# A minibinder at the surface of an actinomycete HIT domain protein

The starting design was a 63-residue minibinder that lay against a HIT domain-containing protein from Actinomycetes, touching it through an N-terminal loop, the first helix and a long loop near the C-terminus.

Target sequence: MDLAAYVRRSRSGKCFVCATLAGEPDYEHELLYDDGVHAAFLSRYPTLAGYTLVVPRRHVEDVVRGLTAEEYLALQAVVHRVARAVAEVTRPERTYLLSLGSMQGNAHVHWHVAPLPPGVPYERQQYHALMAEHGILDQTPAQAAELAGRIRAALAA

Starting binder sequence: MRRKTVEEILEEFRRYLREARRKGDGLGVTEADLSTDAALKRYIRENLPYLPISQMFSAADDQ

Predicted starting complex, target first:
Amino acid sequence: MDLAAYVRRSRSGKCFVCATLAGEPDYEHELLYDDGVHAAFLSRYPTLAGYTLVVPRRHVEDVVRGLTAEEYLALQAVVHRVARAVAEVTRPERTYLLSLGSMQGNAHVHWHVAPLPPGVPYERQQYHALMAEHGILDQTPAQAAELAGRIRAALAA
Amino acid sequence: MRRKTVEEILEEFRRYLREARRKGDGLGVTEADLSTDAALKRYIRENLPYLPISQMFSAADDQ
């Protein structure tokens, strides 16, 4: 991991989504989708290959109270479109979709698109597969860029 | 593609923080903080919180 960048991010006080979408140093992500209102990018610390975050560009911290019904549904259409492209590329047995967040600098609404590959034993599915408590993928920047390119191509088709 | 274990990641942090401490980089880490995985998790959780991997640094009772 680039721990110098990690320390700078942890101490910056910045929203990681806003900083990513602004193109700020230390917040580089593989951008997959951007329509000016919504965006999607690969997780920096994926637990599953193709683990993707889908976000409103507007800084919103509550997925229920911070979005109108119309805004929520528009965001969900993008989540579904991105999830289909991710599934085409990663061919998961199951896709997990969830909105979490906390007050520790990840409050900006982000939908997790988590593709579970075939053959994962039951005890390692669900929360075990999603949460970094059991490690993160040993994915290189080149591997992330290649995967992102395939997902972008699937979105353009 | 294999996962890096929590233990491997904590060792990366330990090496980085030990060097930062040696250079006087103002992070406030002590040798006690670096001595066990539980102490290191607590230091990171309290001083360097970062979100996408914060579950790695949950309470020390997971030993």

Binder Arg2 and Lys4 paired their backbones with target Asp138 and Ile136. From the first helix, binder Ile9, Phe13 and Tyr16 covered a largely nonpolar patch formed by target Met1, Leu3, Ala4, Tyr6 and Ile136. The binder loop from Leu48 to Met56 ran from the target's N-terminal helix across loops bearing target Tyr45, Asn106 and Ala132.

All structures and outcomes here were computed rather than measured, and real binding may differ. Each variant was made by editing the best binder so far, the incumbent, and was compared with it.

## 1. Val6→His

Binder Val6, in the first helix, rested against target Glu133. Once histidine took its place, predicted affinity was far lower, and the edit was dropped. No reliable bound arrangement emerged, so crowding by the larger, polar ring was only a conjecture.

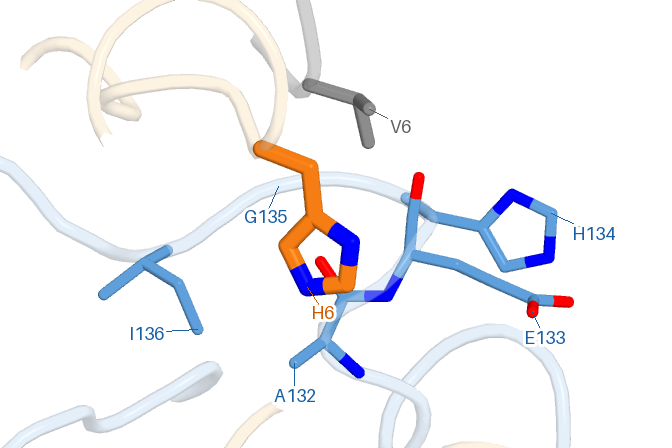
Val6→His near target Glu133 and Ile136, with the old side chain gray, the new one orange and target residues blue. Only one of the repeated predictions is pictured each time, with dashes for its possible hydrogen bonds; only those that persist from model to model count as bonds in the text.

## 2. Lys4→Leu + Pro52→Glu

Binder Lys4 lay against target Asp138, and binder Pro52 against target Tyr45. With both loop edits, predicted binding rose, and the variant became the incumbent. Leu4 kept the Asp138 contact and the backbone bond to target Ile136, while Glu52 reached target Phe16 as well as Tyr45. The longer glutamate may have filled this site better, but neither edit was tested alone.

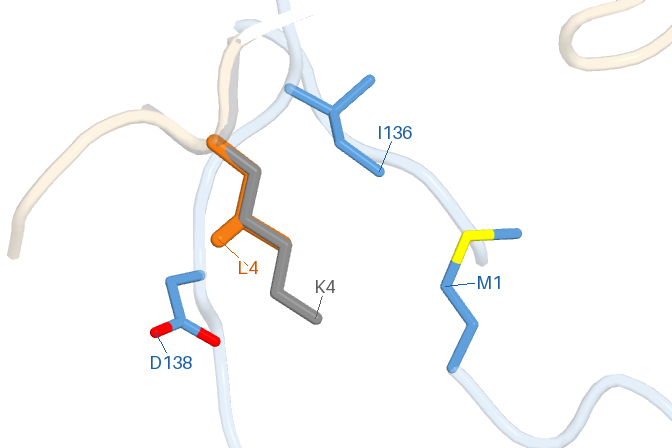
Lys4→Leu beside target Met1, Ile136 and Asp138.

## 3. Arg3→Lys

Binder Arg3 hydrogen-bonded to the backbone of target Thr47 and Gly135 and leaned on Ile136. Lysine made a binder that was predicted to be on par with the incumbent, and it was not kept. It preserved the Thr47 bond, lost the Gly135 bond and met target Leu137, suggesting that another long, cationic donor could serve here.

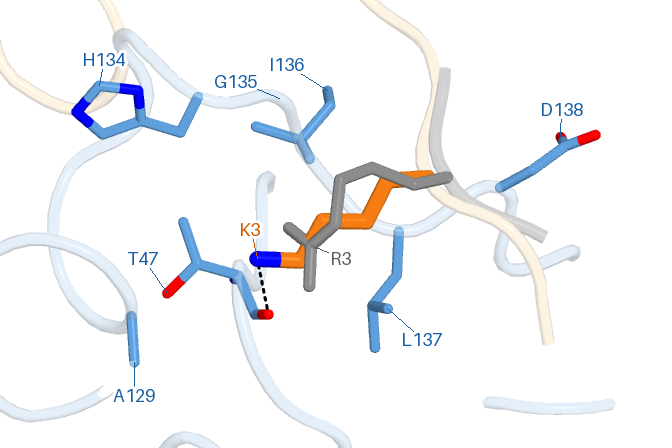
Arg3→Lys among target Thr47, Gly135, Ile136 and Leu137.

## 4. Glu52→Ala + Met56→Tyr

Binder Glu52 touched target Phe16 and Tyr45, and binder Met56 touched target Ala132. The pair of edits was predicted to disfavor complex formation and was set aside. Ala52 lost the aromatic neighbors, whereas Tyr56 spread over target Met131, Ala132 and Glu133. The wider tyrosine contact perhaps failed to repay what the short alanine gave up.

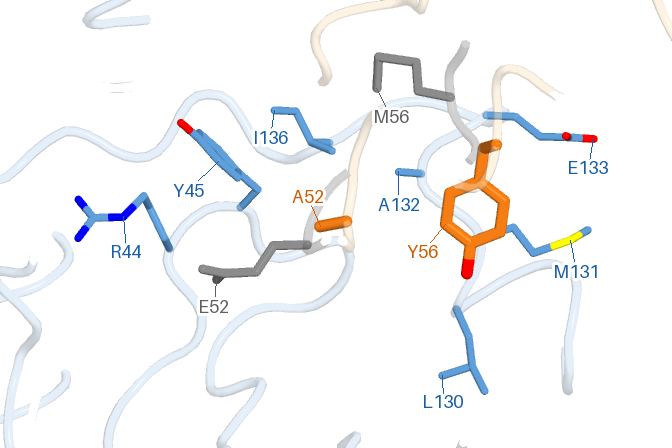
Glu52→Ala + Met56→Tyr with target Tyr45, Met131, Ala132 and Glu133.

## 5. Gln55→Glu

Binder Gln55, in the long loop, only grazed target Met131 and Glu133. With glutamate in the sequence, computed affinity was essentially unchanged, and the incumbent stayed. Glu55 merely skimmed the target from Leu130 to Glu133, probably too loosely for its charge to matter.

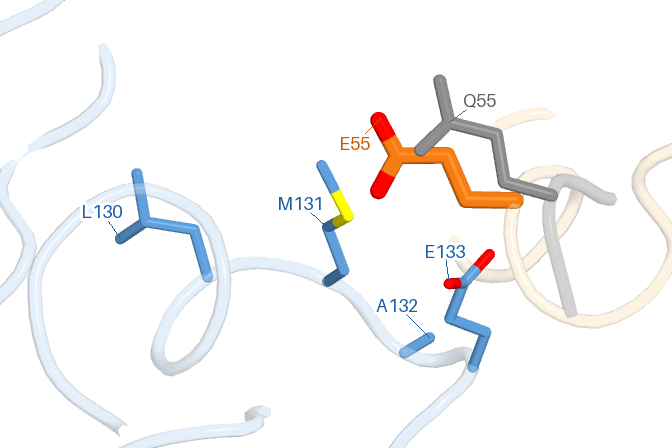
Gln55→Glu alongside target Leu130 to Glu133.

## 6. Phe57→Tyr

Binder Phe57 made marginal contact with target Tyr6. Given the added hydroxyl, modelled binding dropped, so phenylalanine remained. Tyr57 brushed target Glu133 instead. Binder Leu48 gained contacts, but binder Tyr50 lost its packing against target Tyr6 and Tyr45, and binder Leu51 left target Gln104. The cost seemed to lie in a rearrangement of the loop.

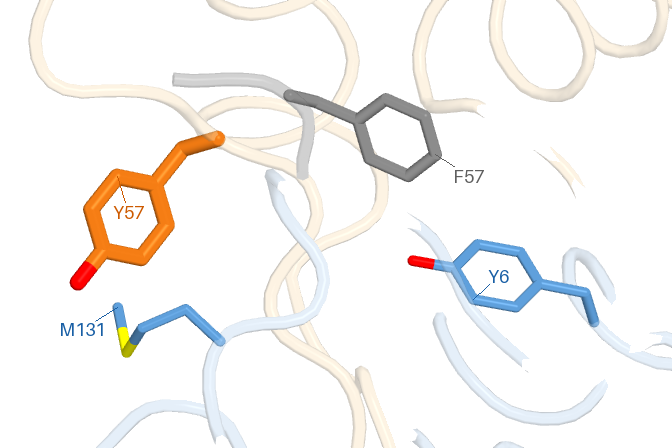
Phe57→Tyr with target Tyr6 and Met131.

## 7. Arg3→Trp + Val6→Phe

Binder Arg3 bonded to the target backbone at Thr47 and Gly135, and binder Val6 met target Glu133. The two aromatic replacements made a binder predicted to be inferior to the incumbent, and neither was retained. Trp3 covered much the same surface without the hydrogen bonds, and Phe6 stayed on Glu133. That target glutamate gained a salt bridge to binder Lys41 but also a like-charged neighbor, binder Asp61. Lost bonds or repulsion could have been responsible.

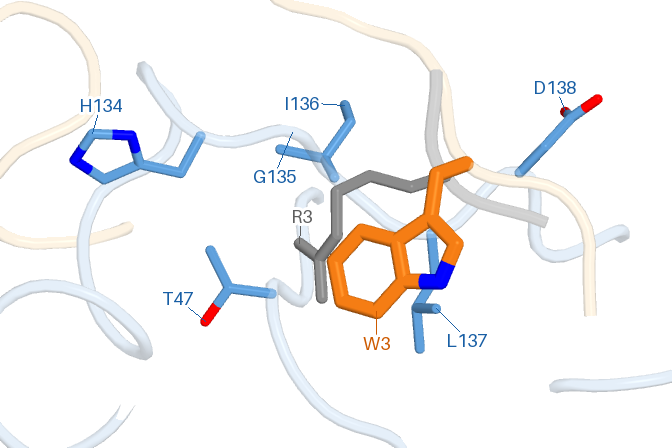
Arg3→Trp among target Thr47, Gly135, Ile136 and Leu137.

## 8. Tyr50→Asp

Binder Tyr50, in the long loop, sat against target Tyr6, Arg9 and Tyr45. Aspartate was predicted to favor complex formation and was carried forward. Asp50 still touched both tyrosines, and it added a salt bridge to Arg9 and a hydrogen bond to Tyr45. Nearby, binder Glu52 settled against target Arg44. A compact carboxylate apparently suited this arginine-lined site better than a neutral ring, complementing both its charge and its hydrogen-bond donors.

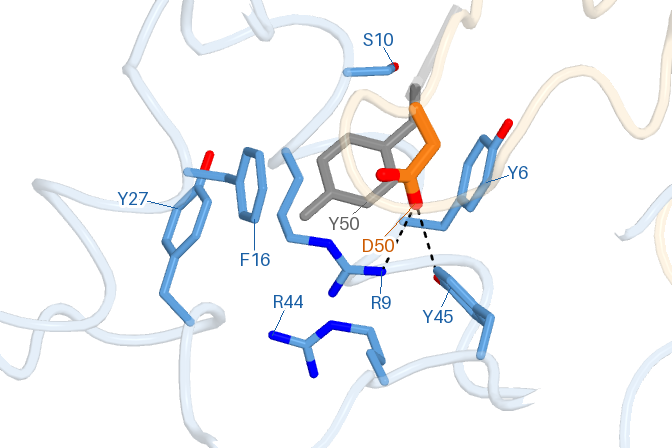
Tyr50→Asp among target Tyr6, Arg9, Arg44 and Tyr45.

## 9. Tyr16→Trp + Glu52→Asp

Binder Tyr16 covered target Leu3 and Ala4. Binder Glu52 by now formed salt bridges with target Arg9 and Arg44, hydrogen-bonded to His29 and touched Phe16 and Tyr45. Once both edits were present, predicted affinity was lower, and the incumbent stood. Trp16 extended to target Val7, while Asp52 kept its bridge to Arg44 but lost Arg9 and His29. Being one methylene shorter plausibly cost it reach, although the tryptophan may have contributed.

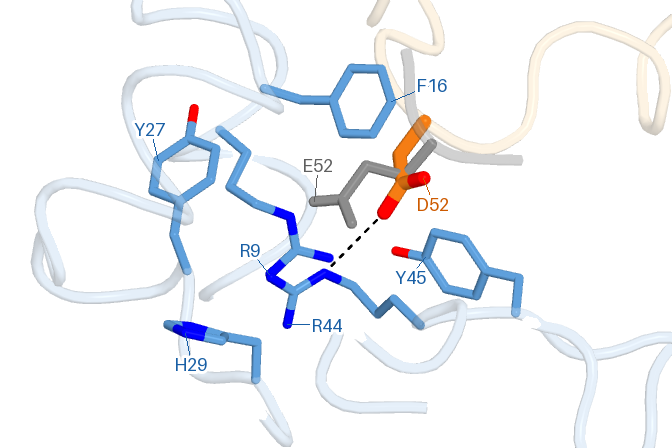
Glu52→Asp among target Arg9, His29, Arg44 and Tyr45.

## 10. Tyr16→Arg + Pro49→Gln

Binder Tyr16 lay on target Leu3 and Ala4, while binder Pro49 scarcely met target Tyr6 and Ser10. With these edits, computed binding fell steeply, and both were discarded. The variant could not be placed with confidence. A charge on the nonpolar patch, or a loop freed from proline's restraint, might have explained the loss.

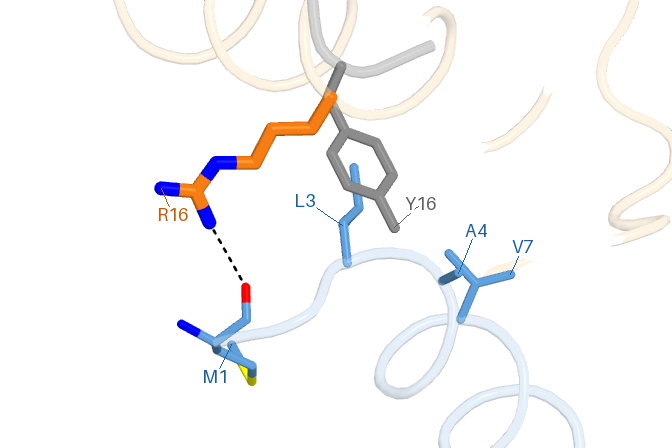
Tyr16→Arg near target Met1, Leu3, Ala4 and Val7.

## 11. Ser58→Asn

Binder Ser58 lay at the fringe of the interface, just reaching target Glu133. Asparagine left the binder level with the incumbent in predicted binding and was not adopted. Asn58 did hydrogen-bond to Glu133, but such a peripheral bond probably did little more than replace bonds to water.

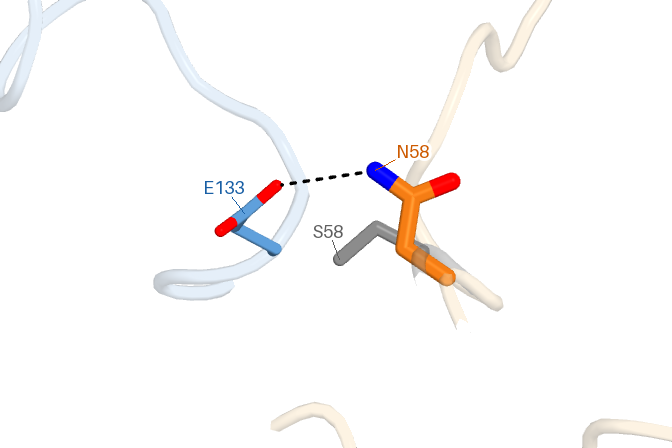
Ser58→Asn beside target Glu133.

## 12. Glu52→Pro + Phe57→Glu

Binder Glu52 engaged target Arg9, His29 and Arg44, and binder Phe57 grazed target Tyr6. Together the edits were expected to disfavor the complex, and the incumbent was kept. Pro52 touched only target Tyr45 and Ala132, Glu57 lay loosely by target Glu133, and binder Asp50 lost its hydrogen bond to Tyr45. Dismantling the polar network was a likely cause, though it could not be separated from the loss of phenylalanine.

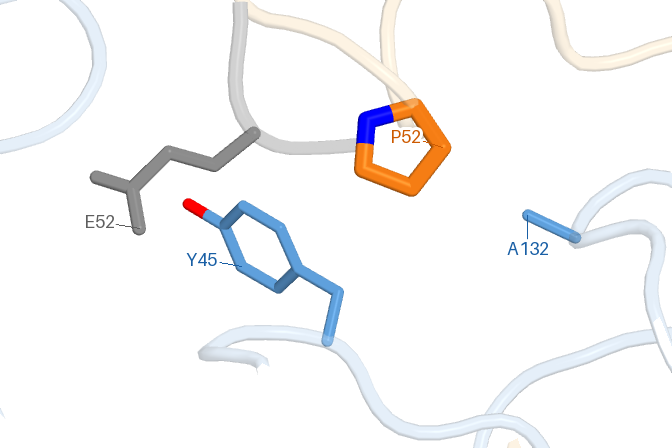
Glu52→Pro with target Tyr45 and Ala132, the old binder superimposed on the new pose.

## 13. Tyr16→Leu

Binder Tyr16, the helix residue over target Leu3 and Ala4, was now changed alone. With leucine in place, modelled affinity was lower, so tyrosine stayed. Leu16 touched target Met1 and Leu3 but not Ala4. Binder Leu17 also reached Leu3, while binder Ile9 left target Met1. Hydrophobicity alone seemed insufficient, and the ring may have helped seat the helix.

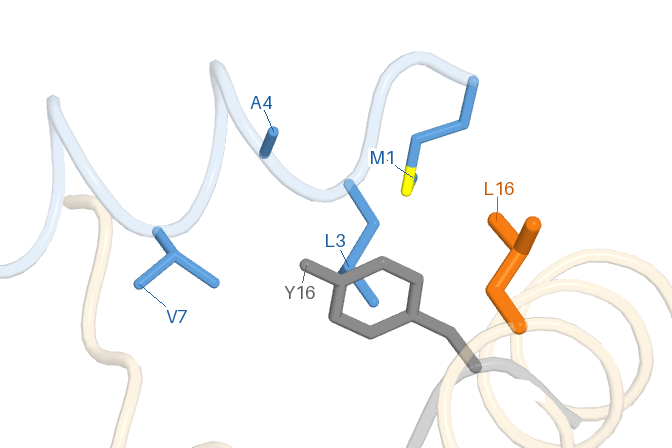
Tyr16→Leu against target Met1, Leu3, Ala4 and Val7.

## 14. Met1→Gln + Glu12→Ser

Binder Met1 lay along target Leu137, Asp138 and Gln139, and binder Glu12 hydrogen-bonded to the backbone of the target's own Met1. Given both edits, predicted binding stayed about level, and neither was taken up. Gln1 bonded to target Gln143 and the Asp138 backbone, while Ser12 lost the glutamate's bond and barely reached target Leu3. Gains and losses may have cancelled, or neither position mattered much.

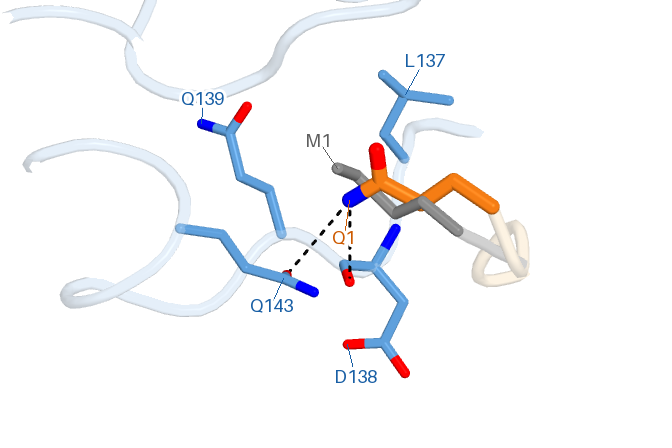
Met1→Gln beside target Leu137, Asp138, Gln139 and Gln143.

## 15. Gln55→Tyr

Binder Gln55 had only a glancing contact with target Glu133. Tyrosine gave a binder computed to be comparable to the incumbent, which remained in place. The ring rested on target Met131, but, as with glutamate earlier, the position appeared too peripheral to count.

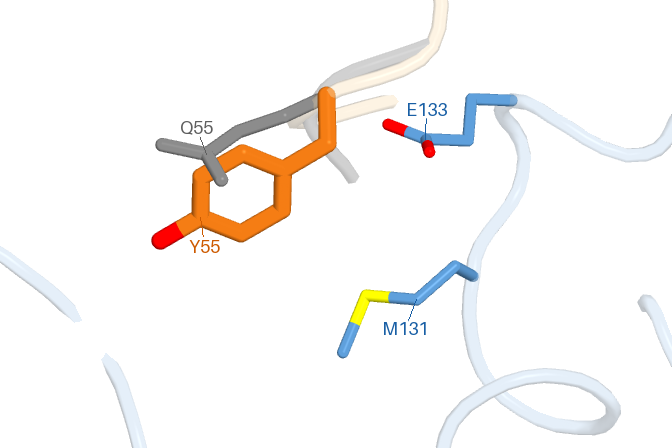
Gln55→Tyr near target Met131 and Glu133.

## 16. Leu48→Asn + Glu52→Asp

Binder Leu48 touched target Val7 and Arg11 and bonded through its backbone to target Tyr6, while binder Glu52 held target Arg9, His29 and Arg44. The combination was predicted to disfavor complex formation strongly and was rejected. No dependable pose was obtained. Aspartate at this position had accompanied a milder loss in variant 9, hinting that removing the nonpolar leucine added to the damage, although neither edit was isolated.

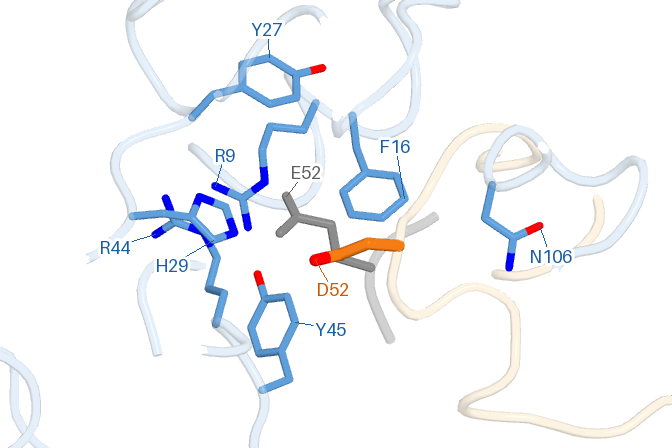
Glu52→Asp near target Arg9, Phe16, His29 and Arg44.

## 17. Leu51→Pro

Binder Leu51, between the loop's two carboxylates, lay against target Gly105 and Asn106. Once proline was in the sequence, predicted affinity was higher, and this variant became the incumbent. Pro51 kept those neighbors and added a hydrogen bond from its backbone to Asn106, while the backbone of binder Pro49 bonded to target Ser10. Proline restricts backbone rotation and may have held the loop in a shape suited to these bonds.

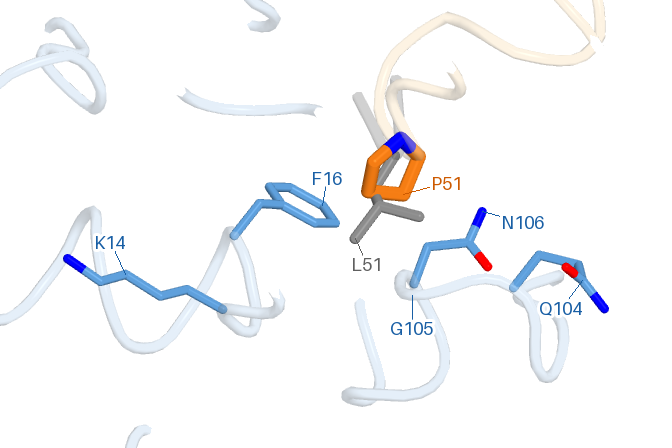
Leu51→Pro beside target Gln104, Gly105 and Asn106.

## 18. Ile9→Glu + Pro51→Gly

Binder Ile9 reached from the helix to target Met1 and Ile136, and binder Pro51 sat on target Gly105 and Asn106. With both replaced, modelled binding dropped, and the incumbent was retained. Glu9 lost Ile136. Gly51 kept the backbone bond to Asn106 but not the packing, and binder Pro49 lost its bond to target Ser10. A charge among nonpolar residues and a more flexible loop were both plausible causes.

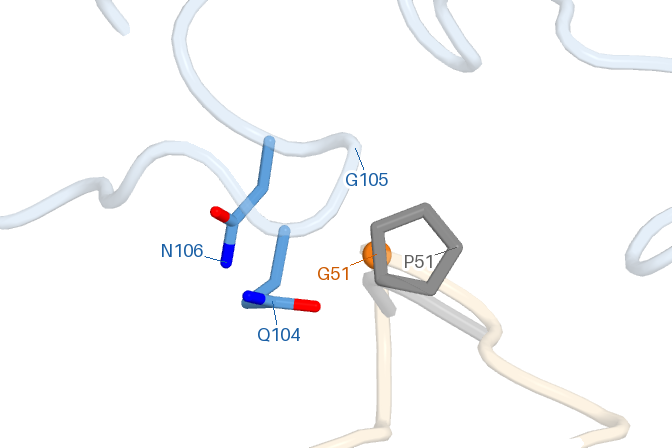
Pro51→Gly beside target Gln104, Gly105 and Asn106.

## The final design and what the target wants

The best design was variant 17, carrying Lys4→Leu + Tyr50→Asp + Leu51→Pro + Pro52→Glu. It was predicted to bind far better than the starting design, and its interface was modelled with confidence.

Final binder sequence: MRRLTVEEILEEFRRYLREARRKGDGLGVTEADLSTDAALKRYIRENLPDPEISQMFSAADDQ

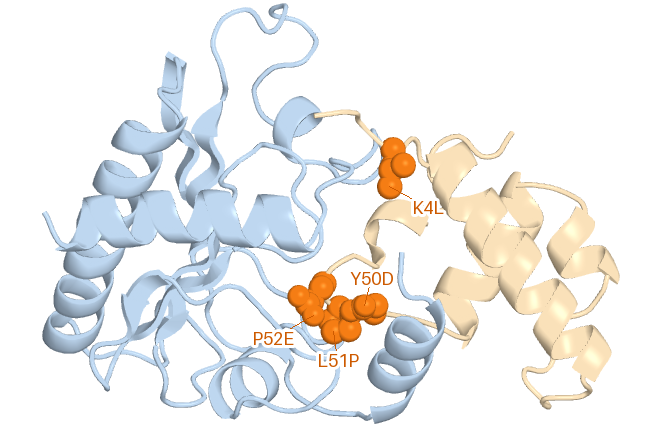
The whole final complex, with the target pale blue, the binder pale orange and the side chains that differ from the start as orange spheres.

The predictions favored an acidic, conformationally restrained loop at binder positions 50 to 52. Aspartate at 50 paired with target Arg9 and Tyr45, proline at 51 fitted against target Gly105 and Asn106, and glutamate at 52 reached target His29 and Arg44. Single edits supported the first two choices. Every variant that gave up Glu52 fared worse, but each carried a second edit.

Around that loop, the favored designs kept nonpolar side chains at binder positions 9, 13 and 48 against the target's N-terminal region, with tyrosine at 16, a small valine at 6 and phenylalanine at 57. Binder positions 2 and 4 supplied backbone pairing, and position 3 accepted either long, cationic donor. The changes tried at binder positions 1, 12, 55 and 58 made little difference, even when they added contacts.

The predictions argued against histidine at binder position 6, leucine at 16 and tyrosine at 57. On the weaker evidence of paired edits, they also discouraged charges at 9 or 16, a polar residue at 48, bulky aromatics at 3 and 6, a shorter side chain at 52, and the removal of proline from 49 or 51.